# A minibinder against the Ignicoccus sugar fermentation stimulation protein

A lone phenylalanine stood out at this site on the sugar fermentation stimulation protein from Ignicoccus, a hydrophobic ring amid a largely polar surface rich in arginine and lysine. The structures and binding outcomes described here were all computed, and none was measured.

Target: MIVPERPLLKLEAFHCTVKEKVNRFVVRASVGEEELLVHNTNTGRLEDLIWEGNEAYCSPKGGGKLKYKLVAAKTPFGFAVTDTNLQERALERAFELGYLSWARGCEVKRRPRYGSSTFDFELRCPEGRALVEAKSADLASWRGFGMWPDCPTDRGVRHLEELGAFEGRKVVVFVVGFPKASGFVPYCKGDPRVCELLAKLDLELRAVGMYFEPLTSSVVLYAELPALLLEGREEPLPKVVA

Starting minibinder: MKFNRNMSKDEIYEYLAYEFERATGNDVSDTELTDFFADLVMEYGEEEVLNLAYDFDPDELSRRYERFLREKRQ

Backbone model:
Amino acid sequence: MIVPERPLLKLEAFHCTVKEKVNRFVVRASVGEEELLVHNTNTGRLEDLIWEGNEAYCSPKGGGKLKYKLVAAKTPFGFAVTDTNLQERALERAFELGYLSWARGCEVKRRPRYGSSTFDFELRCPEGRALVEAKSADLASWRGFGMWPDCPTDRGVRHLEELGAFEGRKVVVFVVGFPKASGFVPYCKGDPRVCELLAKLDLELRAVGMYFEPLTSSVVLYAELPALLLEGREEPLPKVVA
Amino acid sequence: MKFNRNMSKDEIYEYLAYEFERATGNDVSDTELTDFFADLVMEYGEEEVLNLAYDFDPDELSRRYERFLREKRQ
């Protein structure tokens, strides 16, 4: 299902150029003649986004030793939202504004607990409650699908299993963070356990498309996307090599 | 998740993230988790942070997290 493009969040952001992925959490970037160390909030490797010379956008962050964070990086399709907090806040806005057909009429709450686990969202709907877990799907396939995970993820496996144990409505929403995507497919080569669990567990699978628009410094929702359990035939785009 | 000494740097970070999330009762967001680990790397260096996996102590990690939260508020 395609929705009209809707700005969800406006943020303070400035252009930067990726110089080095220092480690999974820290990126070295340049702004003009100066270099910054910026926080990467995404738990994925993001090798197709965080590489020397790629264009990106950074924002101030509060607290901690790093004063800036990475919020977006260039893809062949436009700028992807890399910041998982930003993806989650944008998703919350989409719930609040009724933009997602499968969640319309629901009150959204953050960080519900069920058993010994905390999930990303609870939807309180007239027909009952739902638990929602969001996963960042910024890995692009050559056919334009968003994919998750980009690397082995024991945390992701645990999150799916814990959600699967909930006896009510349980949703995994894949946030495809780049524009013009065809849908979501799982990347089984990233972690085969994910594909096994998505096929086995009784999870409602949803996908949403959003991207970073530099001209307005905004995160924009552009689609409810299909979430497809294809047999893992999609491959990532080739990495850019210097 | 099971630690072993042949793990790559990325695998060790995944192990640490997994065990830290468990130690907090799964009550930490991805952003909080990555912000904390970024702060540890900036303060102590990458090798020191990776070495936490070899002698993992959830109580010490929790104390470091509480310190991080206090410093972040300042």

The 74-residue binder met the target mainly through its first two helices. Helix 1 ran from the target's R24 and F25 to R155 and R158, while helix 2 passed the target's T43, H39 and F25 to reach K65. Each trial made one or two substitutions in the incumbent, the best design up to that point.

## 1. Positions 11 and 31

Changing E to Q at position 11 and T to Y at position 31 gave a design predicted to bind better, which became the incumbent. In helix 2, the threonine had touched the target's N85 and hydrogen-bonded to its backbone. Tyrosine gave up that bond but lay against the target's H39 and T41 as well as N85. Position 11 made no lasting contact in either form, so the broad ring seemed the likelier contributor, although the substitutions were not tested separately.

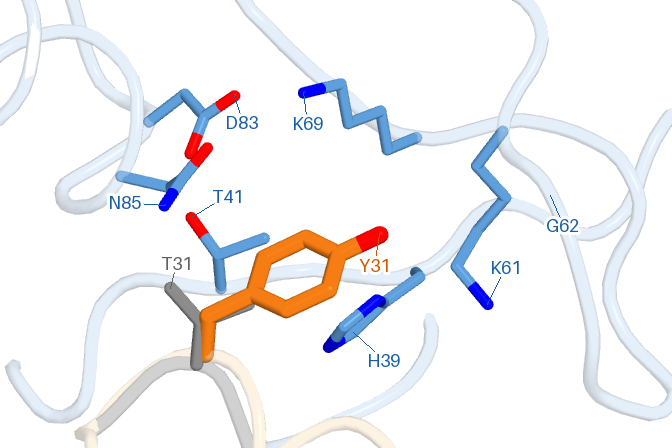
T to Y at position 31, with the old side chain gray, the new one orange, and target residues including H39, T41 and N85 blue. Only one of the repeated predictions is pictured each time, with dashes for its possible hydrogen bonds; some don't hold up in repeat predictions, and the text doesn't count them.

## 2. Positions 1 and 21

With M to K at position 1 and E to D at position 21, predicted binding was about the same, and the incumbent stayed. The lysine added a salt bridge to the target's D154. The aspartate, though shorter than glutamate, still reached from helix 1 to pair with the target's R155 and R158 and hydrogen-bond to H159. This basic patch appeared to accommodate either acid.

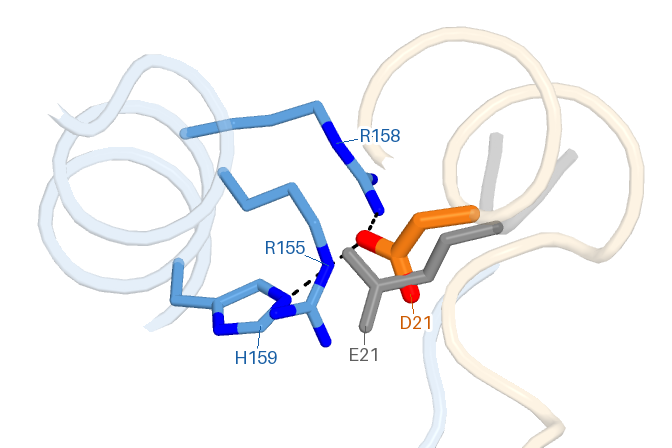
E to D at position 21, beside the target's R155, R158 and H159.

## 3. Positions 42 and 71

The combination of M to F at position 42 and E to F at position 71 was predicted to bind far worse and was dropped. The binder's F42, in helix 2, touched the target's L37, K65 and L66, as methionine had. In helix 4, F71 rested against the target's G64 and K65 but could not replace the glutamate's salt bridge to K65. A rigid ring fitting poorly at 42, the lost charge pair, or both could have been responsible.

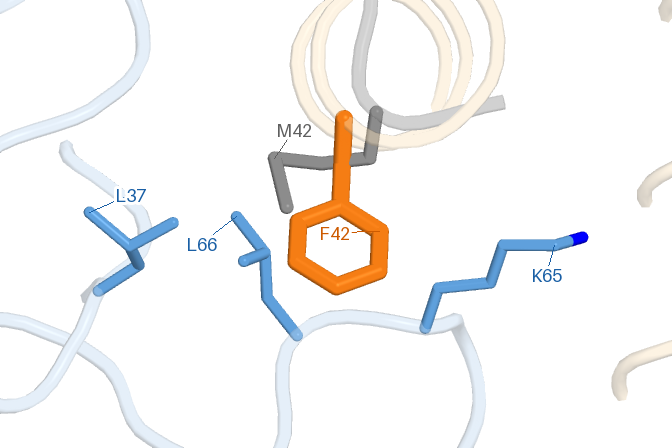
M to F at position 42, with the target's L37, K65 and L66.

## 4. Positions 18 and 25

Substituting Y to W at position 18 and G to M at position 25 made predicted binding worse, so neither was kept. Tryptophan still lay against the target's D154, R155 and R158, but the hydrogen bond from its backbone to R158 was gone. In the loop after helix 1, methionine only grazed the target and lost the glycine's main-chain bond to target T118. The larger side chains may have disturbed this polar network, though their effects could not be separated.

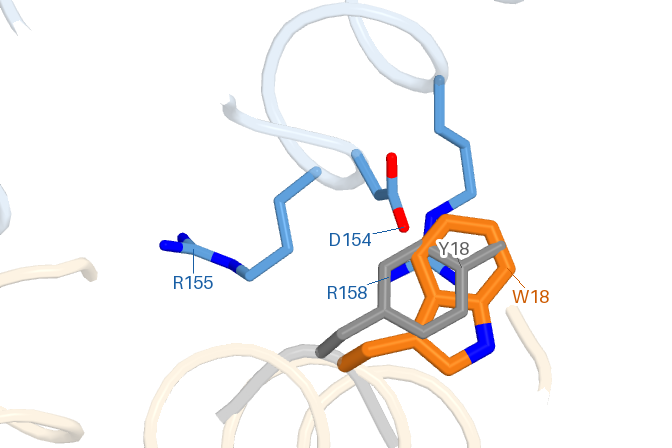
Y to W at position 18, with the target's D154, R155 and R158.

## 5. Position 9

A single substitution, K to E at position 9, was predicted to bind worse and was discarded. The helix 1 lysine had only brushed the target's V22, and glutamate found no stable partner, so direct contacts explained little. The neighbouring binder D10 lost its salt bridge to target R24, which suggested an indirect effect.

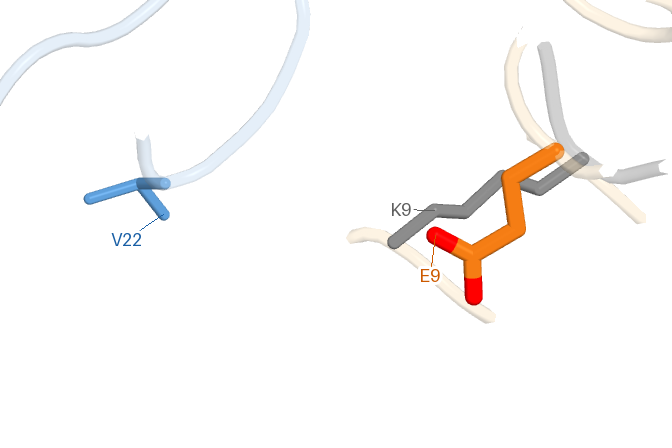
K to E at position 9, near the target's V22.

## 6. Position 25

Changing G to T at position 25 left predicted binding essentially unchanged, and glycine was retained. Threonine made no persistent contact, and the main-chain bond to the target's T118 disappeared, while the binder's E21 picked up a bond to the T118 backbone. Glycine therefore did not seem indispensable in this loop.

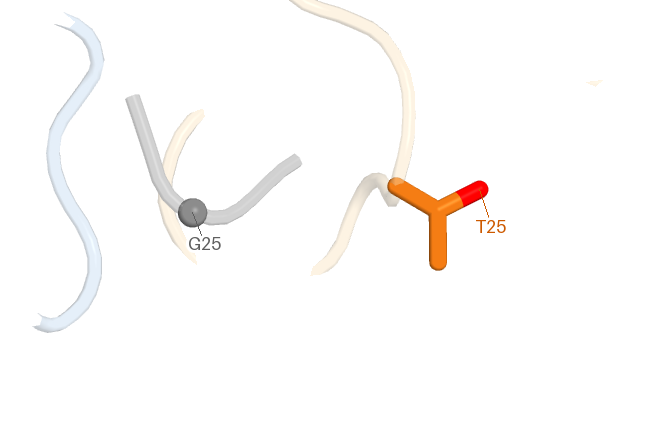
G to T at position 25, with the old binder laid onto the new pose and no target residue close enough to draw.

## 7. Position 18

After Y to H at position 18, the design was predicted to bind worse and was set aside. Histidine touched the target's D154 and R158 and hydrogen-bonded to the latter, but no longer lay against R155. The binder's A38 also lost contact with target F25. Tyrosine's larger ring probably covered the two arginine side chains better.

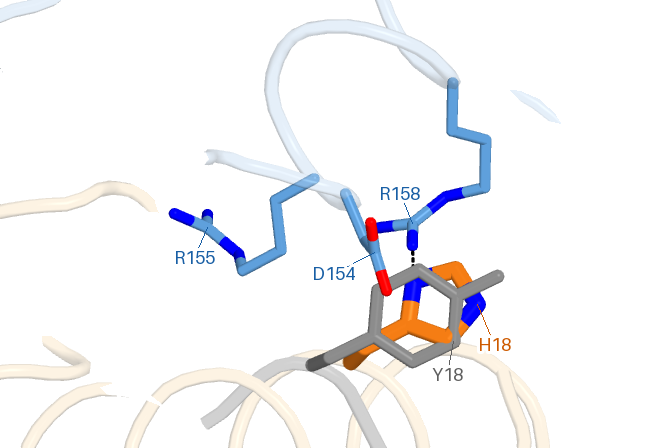
Y to H at position 18, beside the target's D154, R155 and R158.

## 8. Position 17

The design with A to M at position 17 was predicted to bind better and took over as incumbent. Alanine in helix 1 had scarcely reached the target's R155, whereas methionine settled against the target's F25. Helix 2 gained contacts too, with binder L33 meeting target R155 and binder T34 meeting target T43. A flexible, sulfur-containing side chain suits an aromatic ring, and this one plausibly filled space that alanine had left empty.

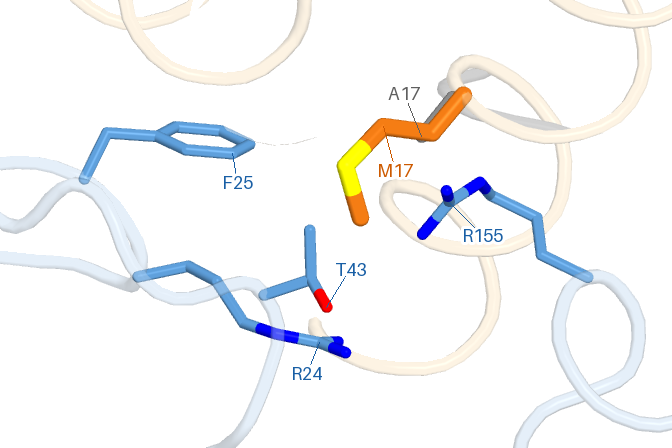
A to M at position 17, among the target's R24, F25, T43 and R155.

## 9. Position 72

Predicted binding worsened with K to Y at position 72, and lysine stayed. That helix 4 lysine had rested on the target's G63. Tyrosine kept this contact and added packing and a backbone hydrogen bond at target G62, gains that did not account for the result. Across the interface, the binder's E21 stopped packing against target R155.

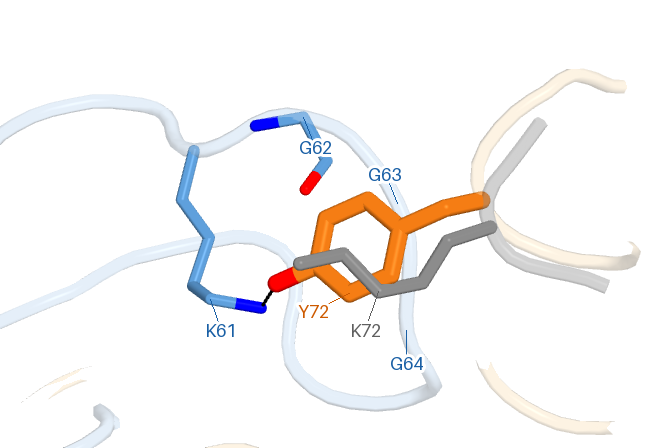
K to Y at position 72, alongside the target's K61, G62, G63 and G64.

## 10. Positions 33 and 42

Together, L to Q at position 33 and M to A at position 42 produced a design predicted to bind worse, and neither went forward. Glutamine lost the leucine's contact with the target's R155. Alanine reached only target K65, where methionine had also covered V26, L37 and L66. Both substitutions stripped nonpolar contact from helix 2, so either could have caused the decline.

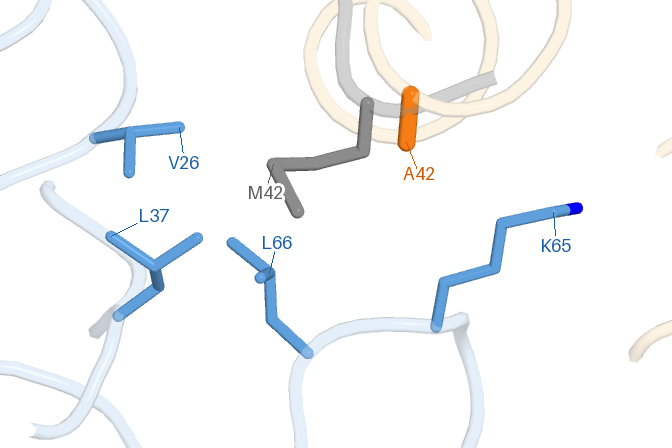
M to A at position 42, with the target's V26, L37, K65 and L66.

## 11. Positions 25 and 35

The pairing of G to Y at position 25 with D to R at position 35 was predicted to bind worse and was rejected. Tyrosine preserved the main-chain bond to the target's T118 and added contact with S116. In helix 2, arginine replaced a salt bridge to target K61 with a close approach of like charges, and the binder's D39 lost its bridge to target K65. Repulsion from this lysine-rich loop was a reasonable explanation, though the arginine was never tried alone.

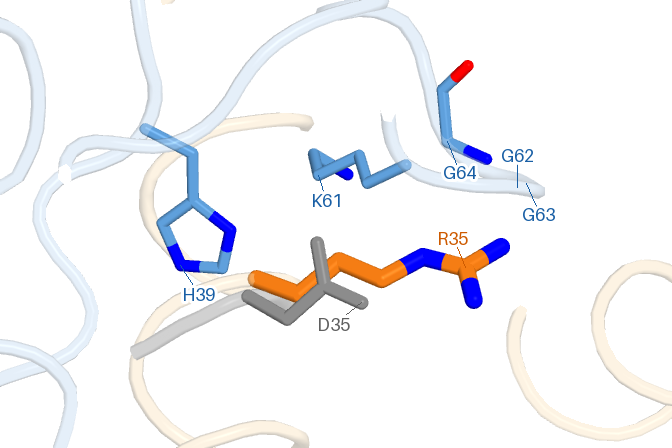
D to R at position 35, near the target's H39, K61 and G63.

## 12. Position 29

Substituting S to P at position 29 made little difference to predicted binding and was not adopted. Just before helix 2, proline leaned on the target's R111, which serine had hardly touched. Nearby hydrogen bonds rearranged, with binder D27 gaining one to target T118 while binder G25 lost its bond to that residue. The gains and losses may have cancelled.

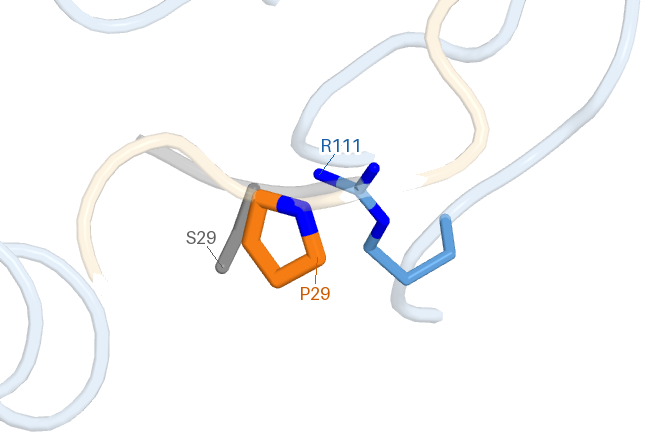
S to P at position 29, next to the target's R111.

## 13. Position 22

With R to E at position 22, the design was predicted to bind about as well as the incumbent, which remained. The helix 1 arginine had lain against the target's R158. Glutamate formed a salt bridge there but also came close to the target's E162, so the new attraction may have been offset by repulsion.

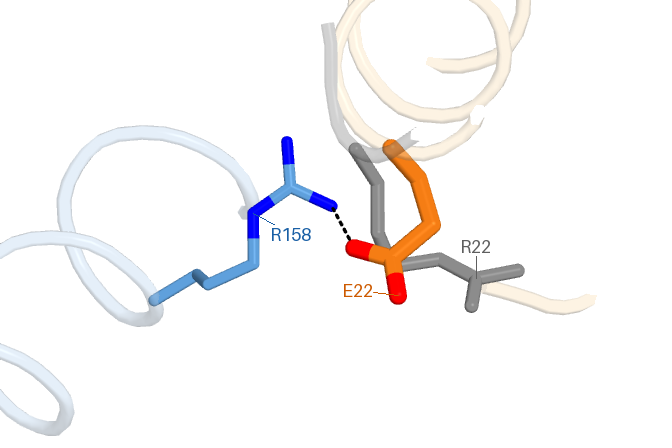
R to E at position 22, with the target's R158.

## 14. Position 54

Predicted binding held steady after Y to K at position 54, and the substitution was not kept. Neither side chain at this helix 3 position made lasting contact with the target, which was consistent with the neutral result.

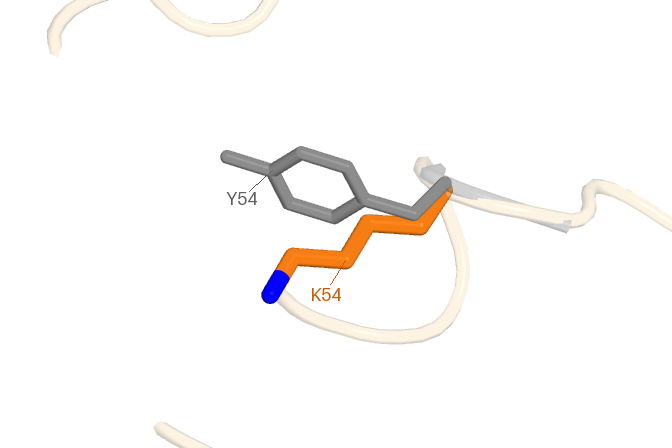
Y to K at position 54, with no target residue near enough to draw.

## 15. Positions 22 and 39

Changing R to Y at position 22 and D to G at position 39 left predicted binding about level, and the incumbent stood. Tyrosine lay against the target's R158 as arginine had. Glycine in helix 2 surrendered the aspartate's salt bridge and hydrogen bond to target K65. Either those were dispensable, or new contacts compensated, such as the salt bridge from binder D27 to target R111.

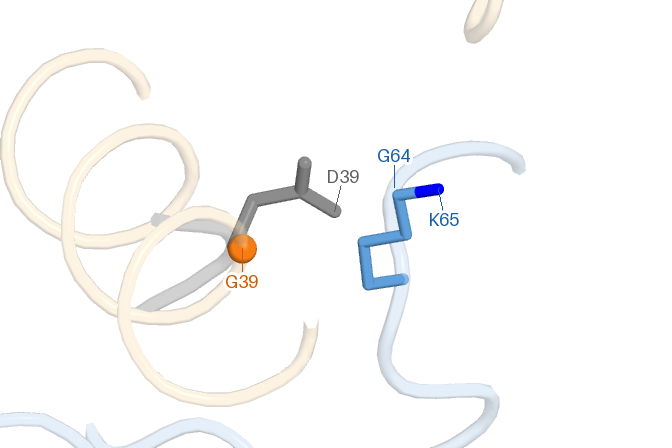
D to G at position 39, beside the target's G64 and K65.

## 16. Position 30

The variant with D to Q at position 30 was predicted to bind much like the incumbent and did not replace it. Early in helix 2, glutamine kept contact with the target's T43 and exchanged the salt bridge to R155 for hydrogen bonds to T84 and the T41 backbone. This polar stretch of the target apparently offered partners for either an acid or an amide.

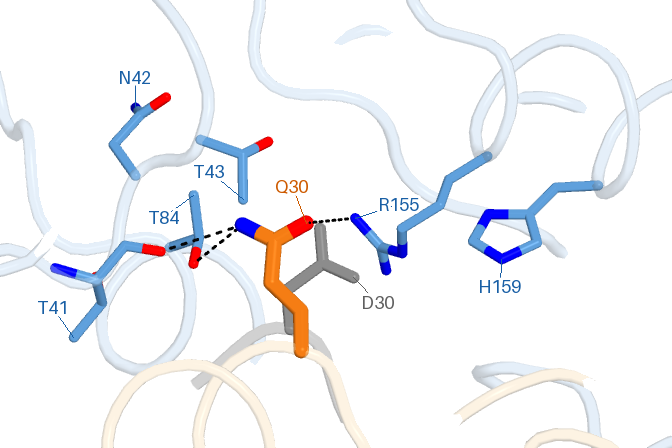
D to Q at position 30, among target residues including T41, T43, T84 and R155.

## 17. Positions 10 and 46

No appreciable change in predicted binding followed D to E at position 10 and E to A at position 46, so neither was carried forward. The longer acid in helix 1 paired with the target's R24 in place of R45, perhaps an even trade. In helix 3, alanine removed only a glancing contact with target N23.

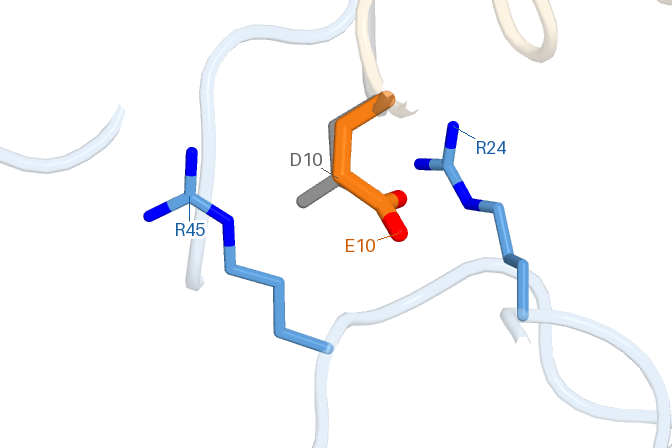
D to E at position 10, with the target's R24 and R45.

## The resulting design

The best design was the incumbent from trial 8, carrying E to Q at position 11, A to M at position 17 and T to Y at position 31. It was predicted to bind better than the start, and its interface was modelled with confidence.

Final minibinder: MKFNRNMSKDQIYEYLMYEFERATGNDVSDYELTDFFADLVMEYGEEEVLNLAYDFDPDELSRRYERFLREKRQ

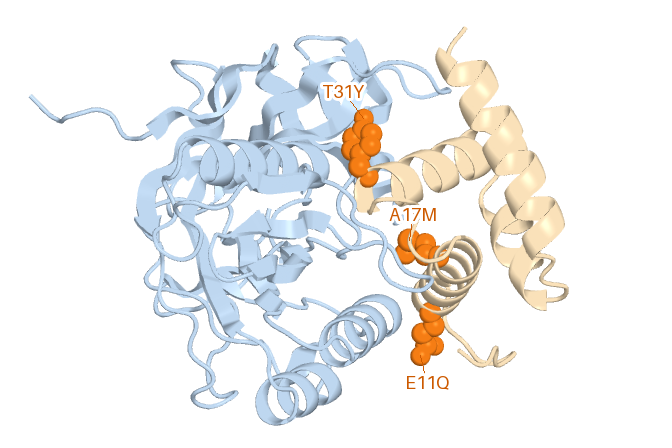
The whole final complex, with the target pale blue, the binder pale orange and the side chains that differ from the start as orange spheres.

## What the target wanted

The predictions favored nonpolar cover for the target's F25, with acids facing the surrounding basic residues. Methionine at binder position 17 was the clearest gain, joining Y13, T34 and F37 around that ring. Tyrosine at 31 probably helped by spanning the target's H39, T41 and N85. At 18, tyrosine was preferred to histidine against the target's R155 and R158, and a design with tryptophan there also fell behind.

Paired substitutions gave more tentative support for keeping the binder's flexible M42 against target V26, L37 and L66, its L33 against target R155, and its acidic D35 opposite target K61. An acid at binder position 21 paired with target R155 and R158 in both forms tried. Binder positions 22, 29, 30 and 54 tolerated the alternatives tested.

The predictions argued against glutamate at 9 and tyrosine at 72 and, less certainly, against a positive charge at 35 or a short side chain at 42. The largest predicted loss came from placing phenylalanines at 42 and 71 together, both beside the target's K65.